The target was a DUF6950 domain-containing protein from Pseudomonadota, and the sequence used may represent only one of its domains. The site occupied by the nanobody binder was a largely helical surface near the target's N terminus, with adjoining strand and loop residues.

Target sequence: MRHPDWQIRIITTIQAATERPFCWGENDCCLFVADVCLAACDKDPAAQYRGRYTTEIGAKRVLAKTHGSIEAALDALFVRVPIAMAQRGDALVFDGPNGITAGVMWAGQVWAMTEQGARPIPDQVPLIAWRVE

Starting nanobody: DVQLVESGGGLVQAGGSLRLSCAASGFGFSEYTMYWGRQAPGKGREWVSGISGNGALTAYAKSVKGRFTISRDNAKNTLYLQMNNLKPEDTALYYCARVEKGPGFTTYWGQGTQVTVSS

Folding the sequences together gives this model.
């Protein structure tokens, strides 16, 4: 169940992620989505690996030991929905330039982590969506 | 000393408009998500509209979307709420709020400005 003020919490979380550059273990694509989920409904798909890595290789190793993938971590907490039914605050994956990338739906746009921090990513078609609640 | 001072409330007939202002001081205004909340007589507080620190992200409660517009002027440390097509059910004490940094999303509130919409 989302907090009554989940919209306020999510815009605050996205803003914070735009203000910091990409940093494994601090401000990365998995933690961005996890931080939004946590803000909206107190469920943390990154609970088992938050704080346990500082590099790309470390992140992959910890994820492999826990859920195996971002998709599996989200599946453990949330129900998938048809792409056309994705709403503000729902989690998504899409095929990005560096492989499968996680993001968040907001106002008809996919928001995802870039090297400069979280940004809206134009012209991306999601592959999977989850109802974050 | 953090201060949030609301103004612009008053008595207005249904269908009318008001513009609320919130003057902020004592903190780095542009660093914070701000929102407007309201409390009608005999009801709990509810959020109305919010805006991120740089103004890029906005949110509206369903009951006000399309009628109210939030904005901010970071050079003047001022938050605004333009309220159009006002209805009697919009009658409430309106207050601006700063979302505190940290995981709890706790809130610092102003004292509020009264809006009364007559039929």
């Amino acid at each position: 169940m989302r907090h009554p003020d989940w919209q306020i919490r999510i815009i605050t979380t996205i803003q914070a992620a735009t203000e910091r550059p990409f940093c494994w273990g601090e401000n990365d694509c998995c933690l961005f989505v996890a931080d939004v989920c946590l803000a909206a409904c107190d469920k943390d798909p990154a609970a088992q690996y938050r704080g346990r890595y500082t590099t790309e290789i470390g992140a992959k190793r910890v994820l492999a030991k826990t859920h195996g993938s971002i998709e599996a971590a989200l599946d453990a907490l949330f129900v998938r929905v048809p792409i056309a039914m994705a709403q503000r605050g729902d989690a998504l994956v899409f095929d990005g330039p560096n492989g499968i990338t996680a993001g968040v739906m907001w106002a008809g746009q996919v928001w995802a982590m870039t090297e400069q921090g979280a940004r809206p990513i134009p012209d991306q078609v999601p592959l999977i969506a989850w109802r974050v609640e | 000393d953090v201060q949030l001072v609301e103004s612009g409330g008053g008595l207005v007939q249904a269908g009318g408009s008001l513009r609320l202002s919130c003057a902020a001081s004592g903190f780095g205004f542009s660093e914070y998500t701000m929102y407007w909340g309201r409390q009608a007589p005999g009801k709990g507080r509810e959020w109305v509209s919010g805006i991120s620190g740089n103004g890029a992200l906005t949110a509206y409660a369903k009951s006000v979307k399309g009628r109210f517009t939030i904005s901010r002027d970071n050079a003047k440390n001022t938050l605004y709420l333009q309220m159009n097509n006002l209805k009697p059910e919009d009658t409430a004490l309106y207050y601006c709020a700063r979302v505190e940094k940290g995981p709890g999303f706790t809130t610092y509130w102003g004292q509020g400005t009264q809006v009364t919409v007559s039929s």

All structures and outcomes described here came from computational prediction, and no affinity was measured. Residues were numbered sequentially along each chain, without an antibody numbering scheme. Each mutant was compared with its parent, the best design up to that point.

The CDR2 mutation Leu57Thr made the modelled interaction much weaker. In the parent, Leu57 lay against a hydrophobic patch formed by the target's helical Ile11 and Ile14 and its strand residues Trp106 and Trp111. The mutant could not be placed reliably on the target, perhaps because the short, polar threonine covered this patch poorly.

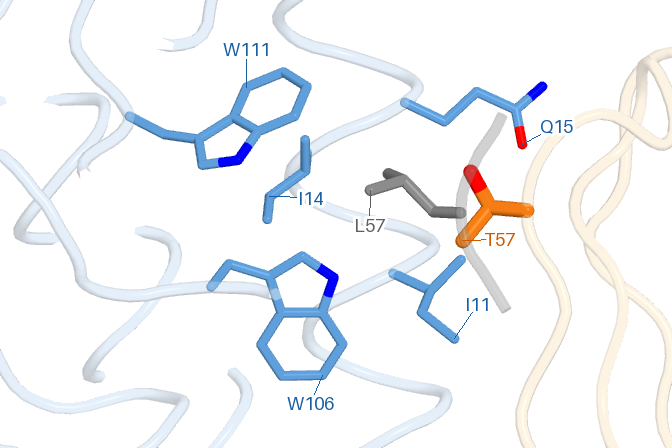
Leu57Thr beside target Ile11, Ile14, Trp106 and Trp111, with the old side chain in gray, the new one in orange and target residues in blue. Dashes in these pictures mark polar contacts in a single prediction; only those that persist from model to model count as bonds in the text.

Phe105Trp, in CDR3, was expected to hurt severely. The phenylalanine had rested on target Arg9, Thr12 and Ala39, whereas no dependable complex was obtained with tryptophan. The larger indole may not have fitted among these helical residues.

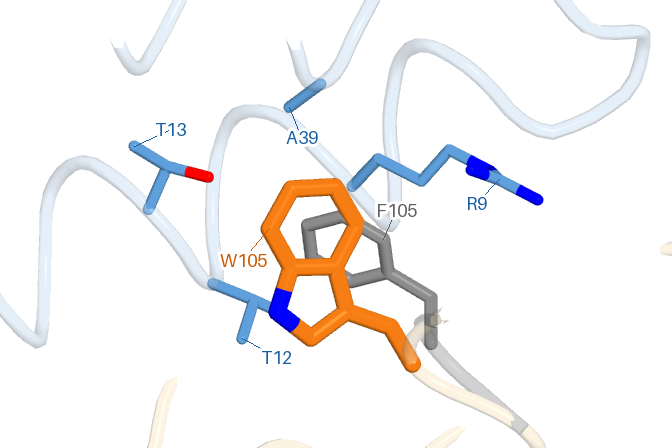
Phe105Trp laid onto the parent's pose, with target Arg9, Thr12, Thr13 and Ala39.

With Asn54Tyr in CDR2, the nanobody was far less likely to bind, by the model. Asn54 had only grazed target Gln15, and the mutant's binding orientation was uncertain. So slight an original contact did not explain the size of the loss.

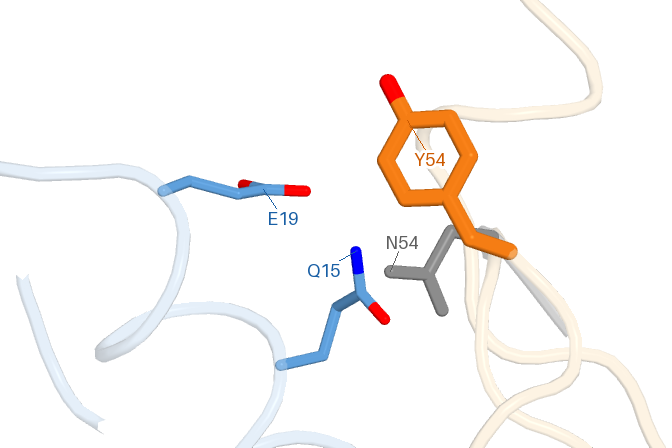
Asn54Tyr near target Gln15 and Glu19.

Leu57Ile greatly weakened the modelled interaction. Leucine's contacts with target Ile11, Ile14, Trp106 and Trp111 gave way to a complex that could not be predicted with confidence. Isoleucine matches leucine in size and hydrophobicity but branches nearer the backbone, which suggested that the patch was sensitive to shape.

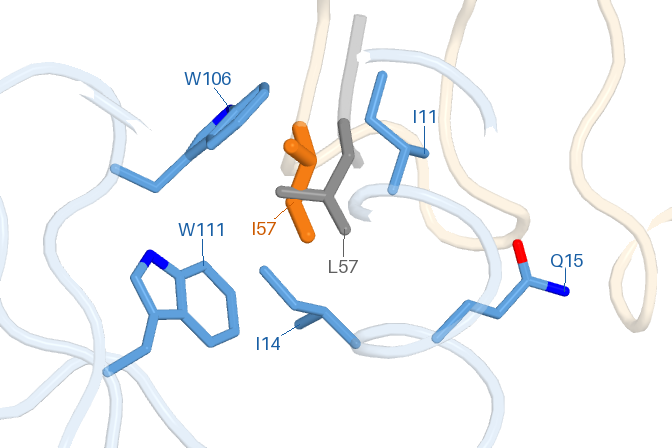
Leu57Ile with target Ile11, Ile14, Trp106 and Trp111.

The Phe105Leu mutant was much less likely to bind, by the model. It had no well-defined position on the target, so leucine's contacts could not be assessed. Together with the tryptophan result, this suggested that target Arg9, Thr12 and Ala39 were best matched by a flat ring of phenylalanine's size.

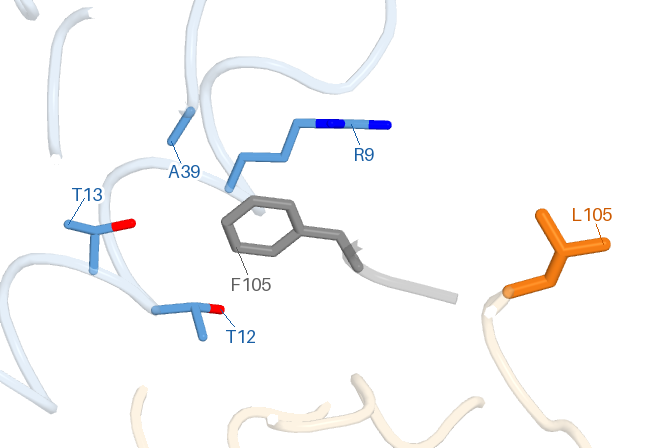
Phe105Leu superimposed on the parent's pose, beside target Arg9, Thr12, Thr13 and Ala39.

Thr58Tyr, in CDR2, was expected to help, and this mutant became the parent. Threonine had made only marginal contact with target Arg88 and Trp106, and tyrosine kept these while also brushing Ile11. The ring may have covered the edge of the hydrophobic patch or steadied CDR2, although such light contacts did not establish a cause.

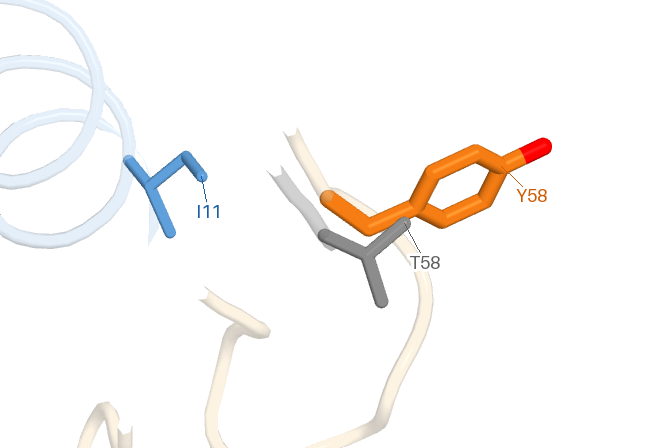
Thr58Tyr alongside target Ile11.

The modelled interaction grew stronger with Tyr35Leu in CDR1, which was carried forward with Thr58Tyr. Both the old and the new side chain lay against target Ile8. Elsewhere, binder Thr33 regained the packing against target Ile11 seen in the starting design, while binder Val99 drew back from target Thr12. The smaller, aliphatic leucine plausibly suited Ile8 better and let the helix settle differently against the nanobody.

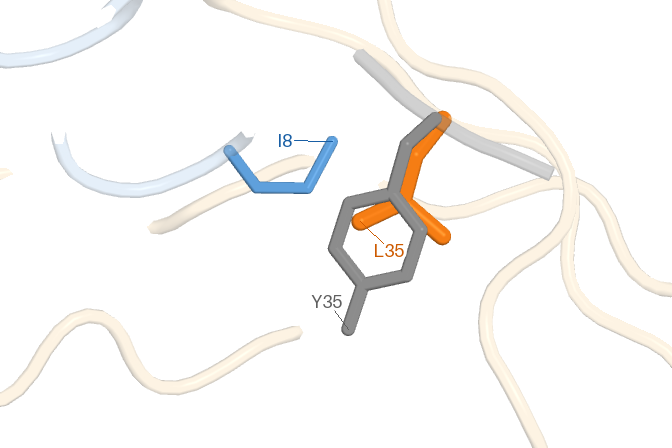
Tyr35Leu next to target Ile8.

Tyr58Trp left the modelled interaction essentially unchanged, and tyrosine was retained. In the current parent, the backbone of residue 58 formed a hydrogen bond with Arg88 in a target loop, and this bond persisted with tryptophan. Either large aromatic side chain appeared compatible with that arrangement.

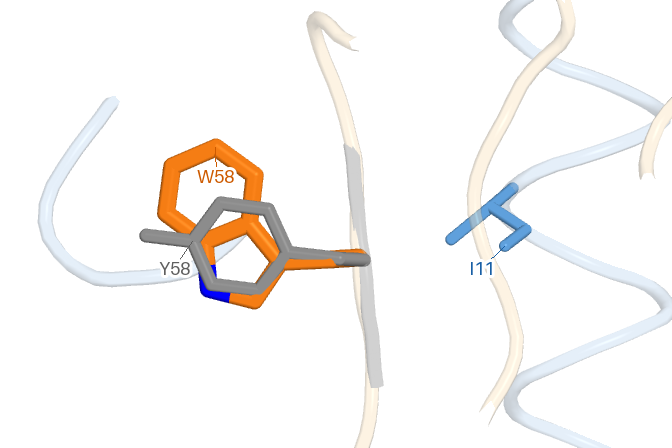
Tyr58Trp beside target Ile11.

The CDR3 mutant Val99Ala was about as likely to bind as the parent, by the model, and was not adopted. Valine had skimmed target Ile8 and Thr12, whereas alanine reached only Thr12, and only lightly. That threonine also lost its hydrogen bond with binder Thr33 and its packing with binder Phe105, which suggested that neither contact was indispensable.

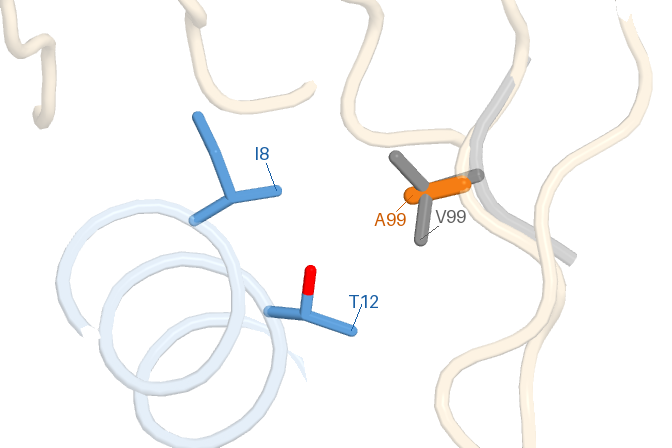
Val99Ala with target Ile8 and Thr12.

Gly53Arg, in CDR2, was expected to hurt. The glycine backbone had been hydrogen-bonded to target Gln15, whereas arginine lay along Gln15 and Glu19 and formed a salt bridge with the latter. Target Gln15 gained a hydrogen bond with binder Ser52 and packing with binder Leu57, but lost its bonds to the binder's Glu31 backbone and Thr33. Thr33 also ceased to pack against target Ile11. The new salt bridge apparently could not pay for this rearrangement.

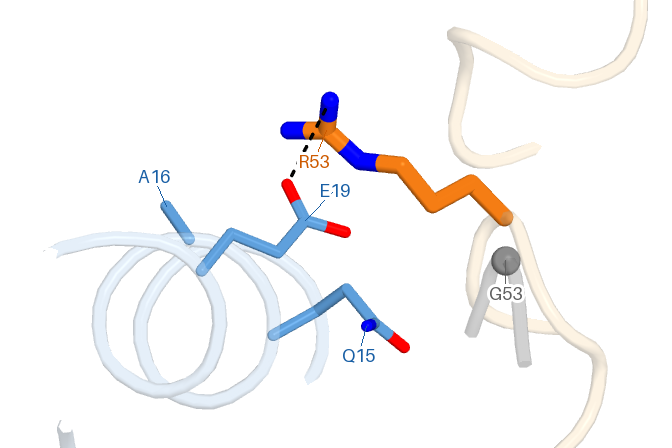
Gly53Arg near target Gln15, Ala16 and Glu19.

With Tyr58Ala, the modelled interaction became far weaker. Alanine kept only glancing contacts with target Ile11, Arg88 and Trp106, and the backbone hydrogen bond to Arg88 disappeared. Binder Lys65 came close to that arginine, bringing two positive charges together. Hydrogen bonds were also lost between the binder's Glu31 backbone and target Gln15, and between framework Trp47 and the backbone of target Pro4. A large ring at position 58 may therefore have helped to orient the whole nanobody.

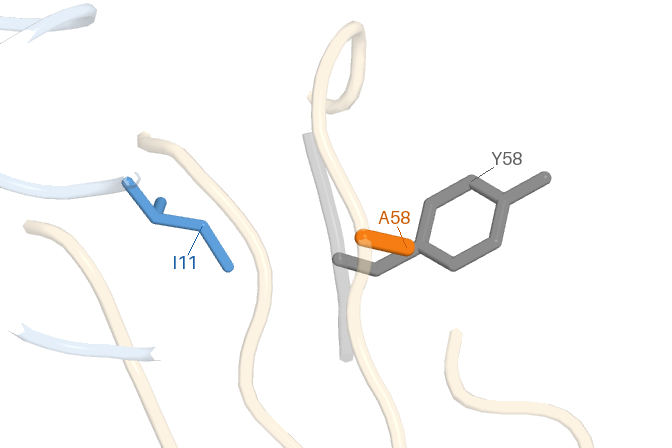
Tyr58Ala next to target Ile11.

Thr33Val, in CDR1, made the nanobody more likely to bind, by the model, and was incorporated into the parent. Threonine had packed against target Ile11 and formed hydrogen bonds with Thr12 and Gln15. Valine, which carries a methyl group in place of the hydroxyl, packed against all of these residues, while binder Ser52 eased away from Gln15. Burying a hydroxyl costs its interactions with water, so a nonpolar group of similar shape may have been worth more here than the hydrogen bonds.

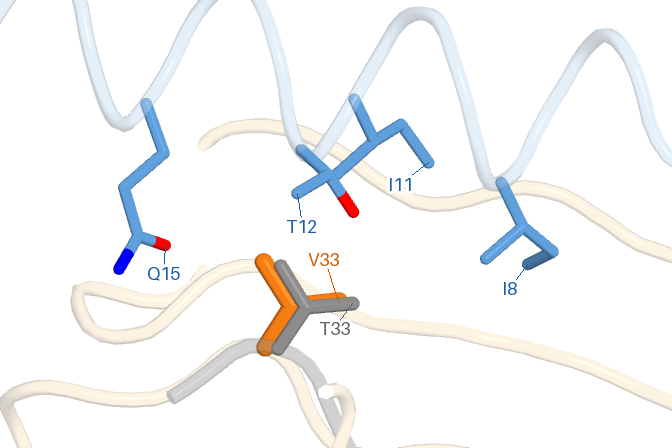
Thr33Val among target Ile8, Ile11, Thr12 and Gln15.

Leu57Phe was expected to hurt greatly. Phenylalanine reached the same target residues as leucine, namely Ile11, Ile14, Trp106 and Trp111, but binder Val33 no longer packed against target Gln15. The bulkier ring may have pushed the nanobody slightly off the helix, although the contacts alone did not account for so large an effect.

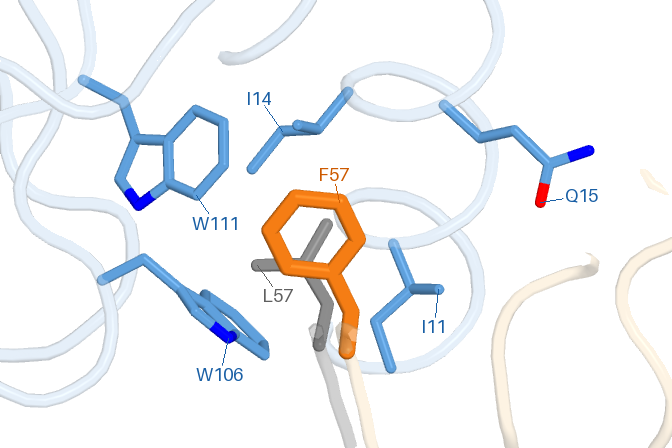
Leu57Phe beside target Ile11, Ile14, Trp106 and Trp111.

By the model, the CDR2 mutation Ser52Tyr made binding far less likely. Serine had sat just within reach of target Ile11 and Gln15, and no trustworthy binding geometry emerged for the mutant. There was probably too little room for an aromatic ring between this part of CDR2 and the helix.

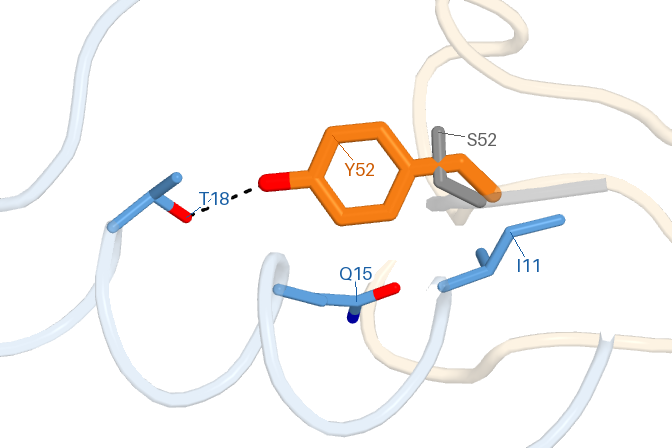
Ser52Tyr with target Ile11, Gln15 and Thr18.

Tyr32Asp, in CDR1, weakened the modelled interaction. Both residues made only faint contact with target Gln15, but the neighbouring binder residue Val33 lost its packing against that glutamine. The effect was probably indirect, with tyrosine supporting a CDR1 conformation that the small, charged aspartate did not.

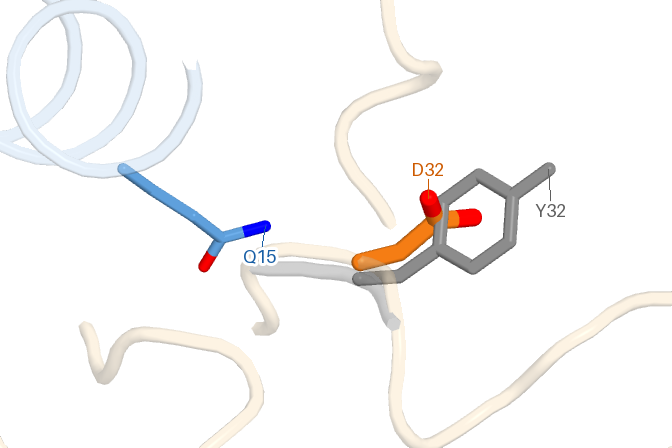
Tyr32Asp near target Gln15.

The best design overall was Thr33Val/Tyr35Leu/Thr58Tyr. Its interface was predicted with confidence, and its modelled interaction was far stronger than that of the starting nanobody.

Final nanobody: DVQLVESGGGLVQAGGSLRLSCAASGFGFSEYVMLWGRQAPGKGREWVSGISGNGALYAYAKSVKGRFTISRDNAKNTLYLQMNNLKPEDTALYYCARVEKGPGFTTYWGQGTQVTVSS

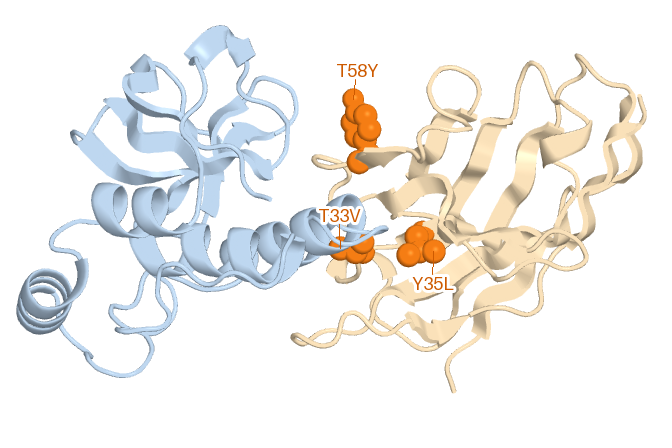
The whole final complex, with the target in pale blue, the binder in pale orange and the Thr33Val/Tyr35Leu/Thr58Tyr side chains as orange spheres.

Taken together, the predictions favored a binder that met the target's helical surface with closely fitted nonpolar side chains. On the binder, this meant valine at position 33 against target Ile11, Thr12 and Gln15, and leucine at 35 against target Ile8. It also meant leucine at 57 on the target's Ile11, Ile14, Trp106 and Trp111, and phenylalanine at 105 on its Arg9, Thr12 and Ala39. Position 58 was best served by tyrosine or tryptophan, with its backbone bonded to target Arg88, while position 99 accepted either valine or alanine.

Around this core, the backbones of binder Glu31 and Gly53 formed hydrogen bonds with target Gln15. Binder Trp47 engaged target Pro4, Asp5, Gln7 and Ile8, binder Ala59 lay against target Gln7, and binder Lys101 formed a salt bridge with target Glu19, although positions 47, 59 and 101 were never varied. The predictions disfavored changes of size or branching at binder positions 57 and 105, a small side chain at 58 and aspartate at 32. They also disfavored bulky residues at 52, 53 and 54, close to target Gln15, even when the added bulk brought a salt bridge.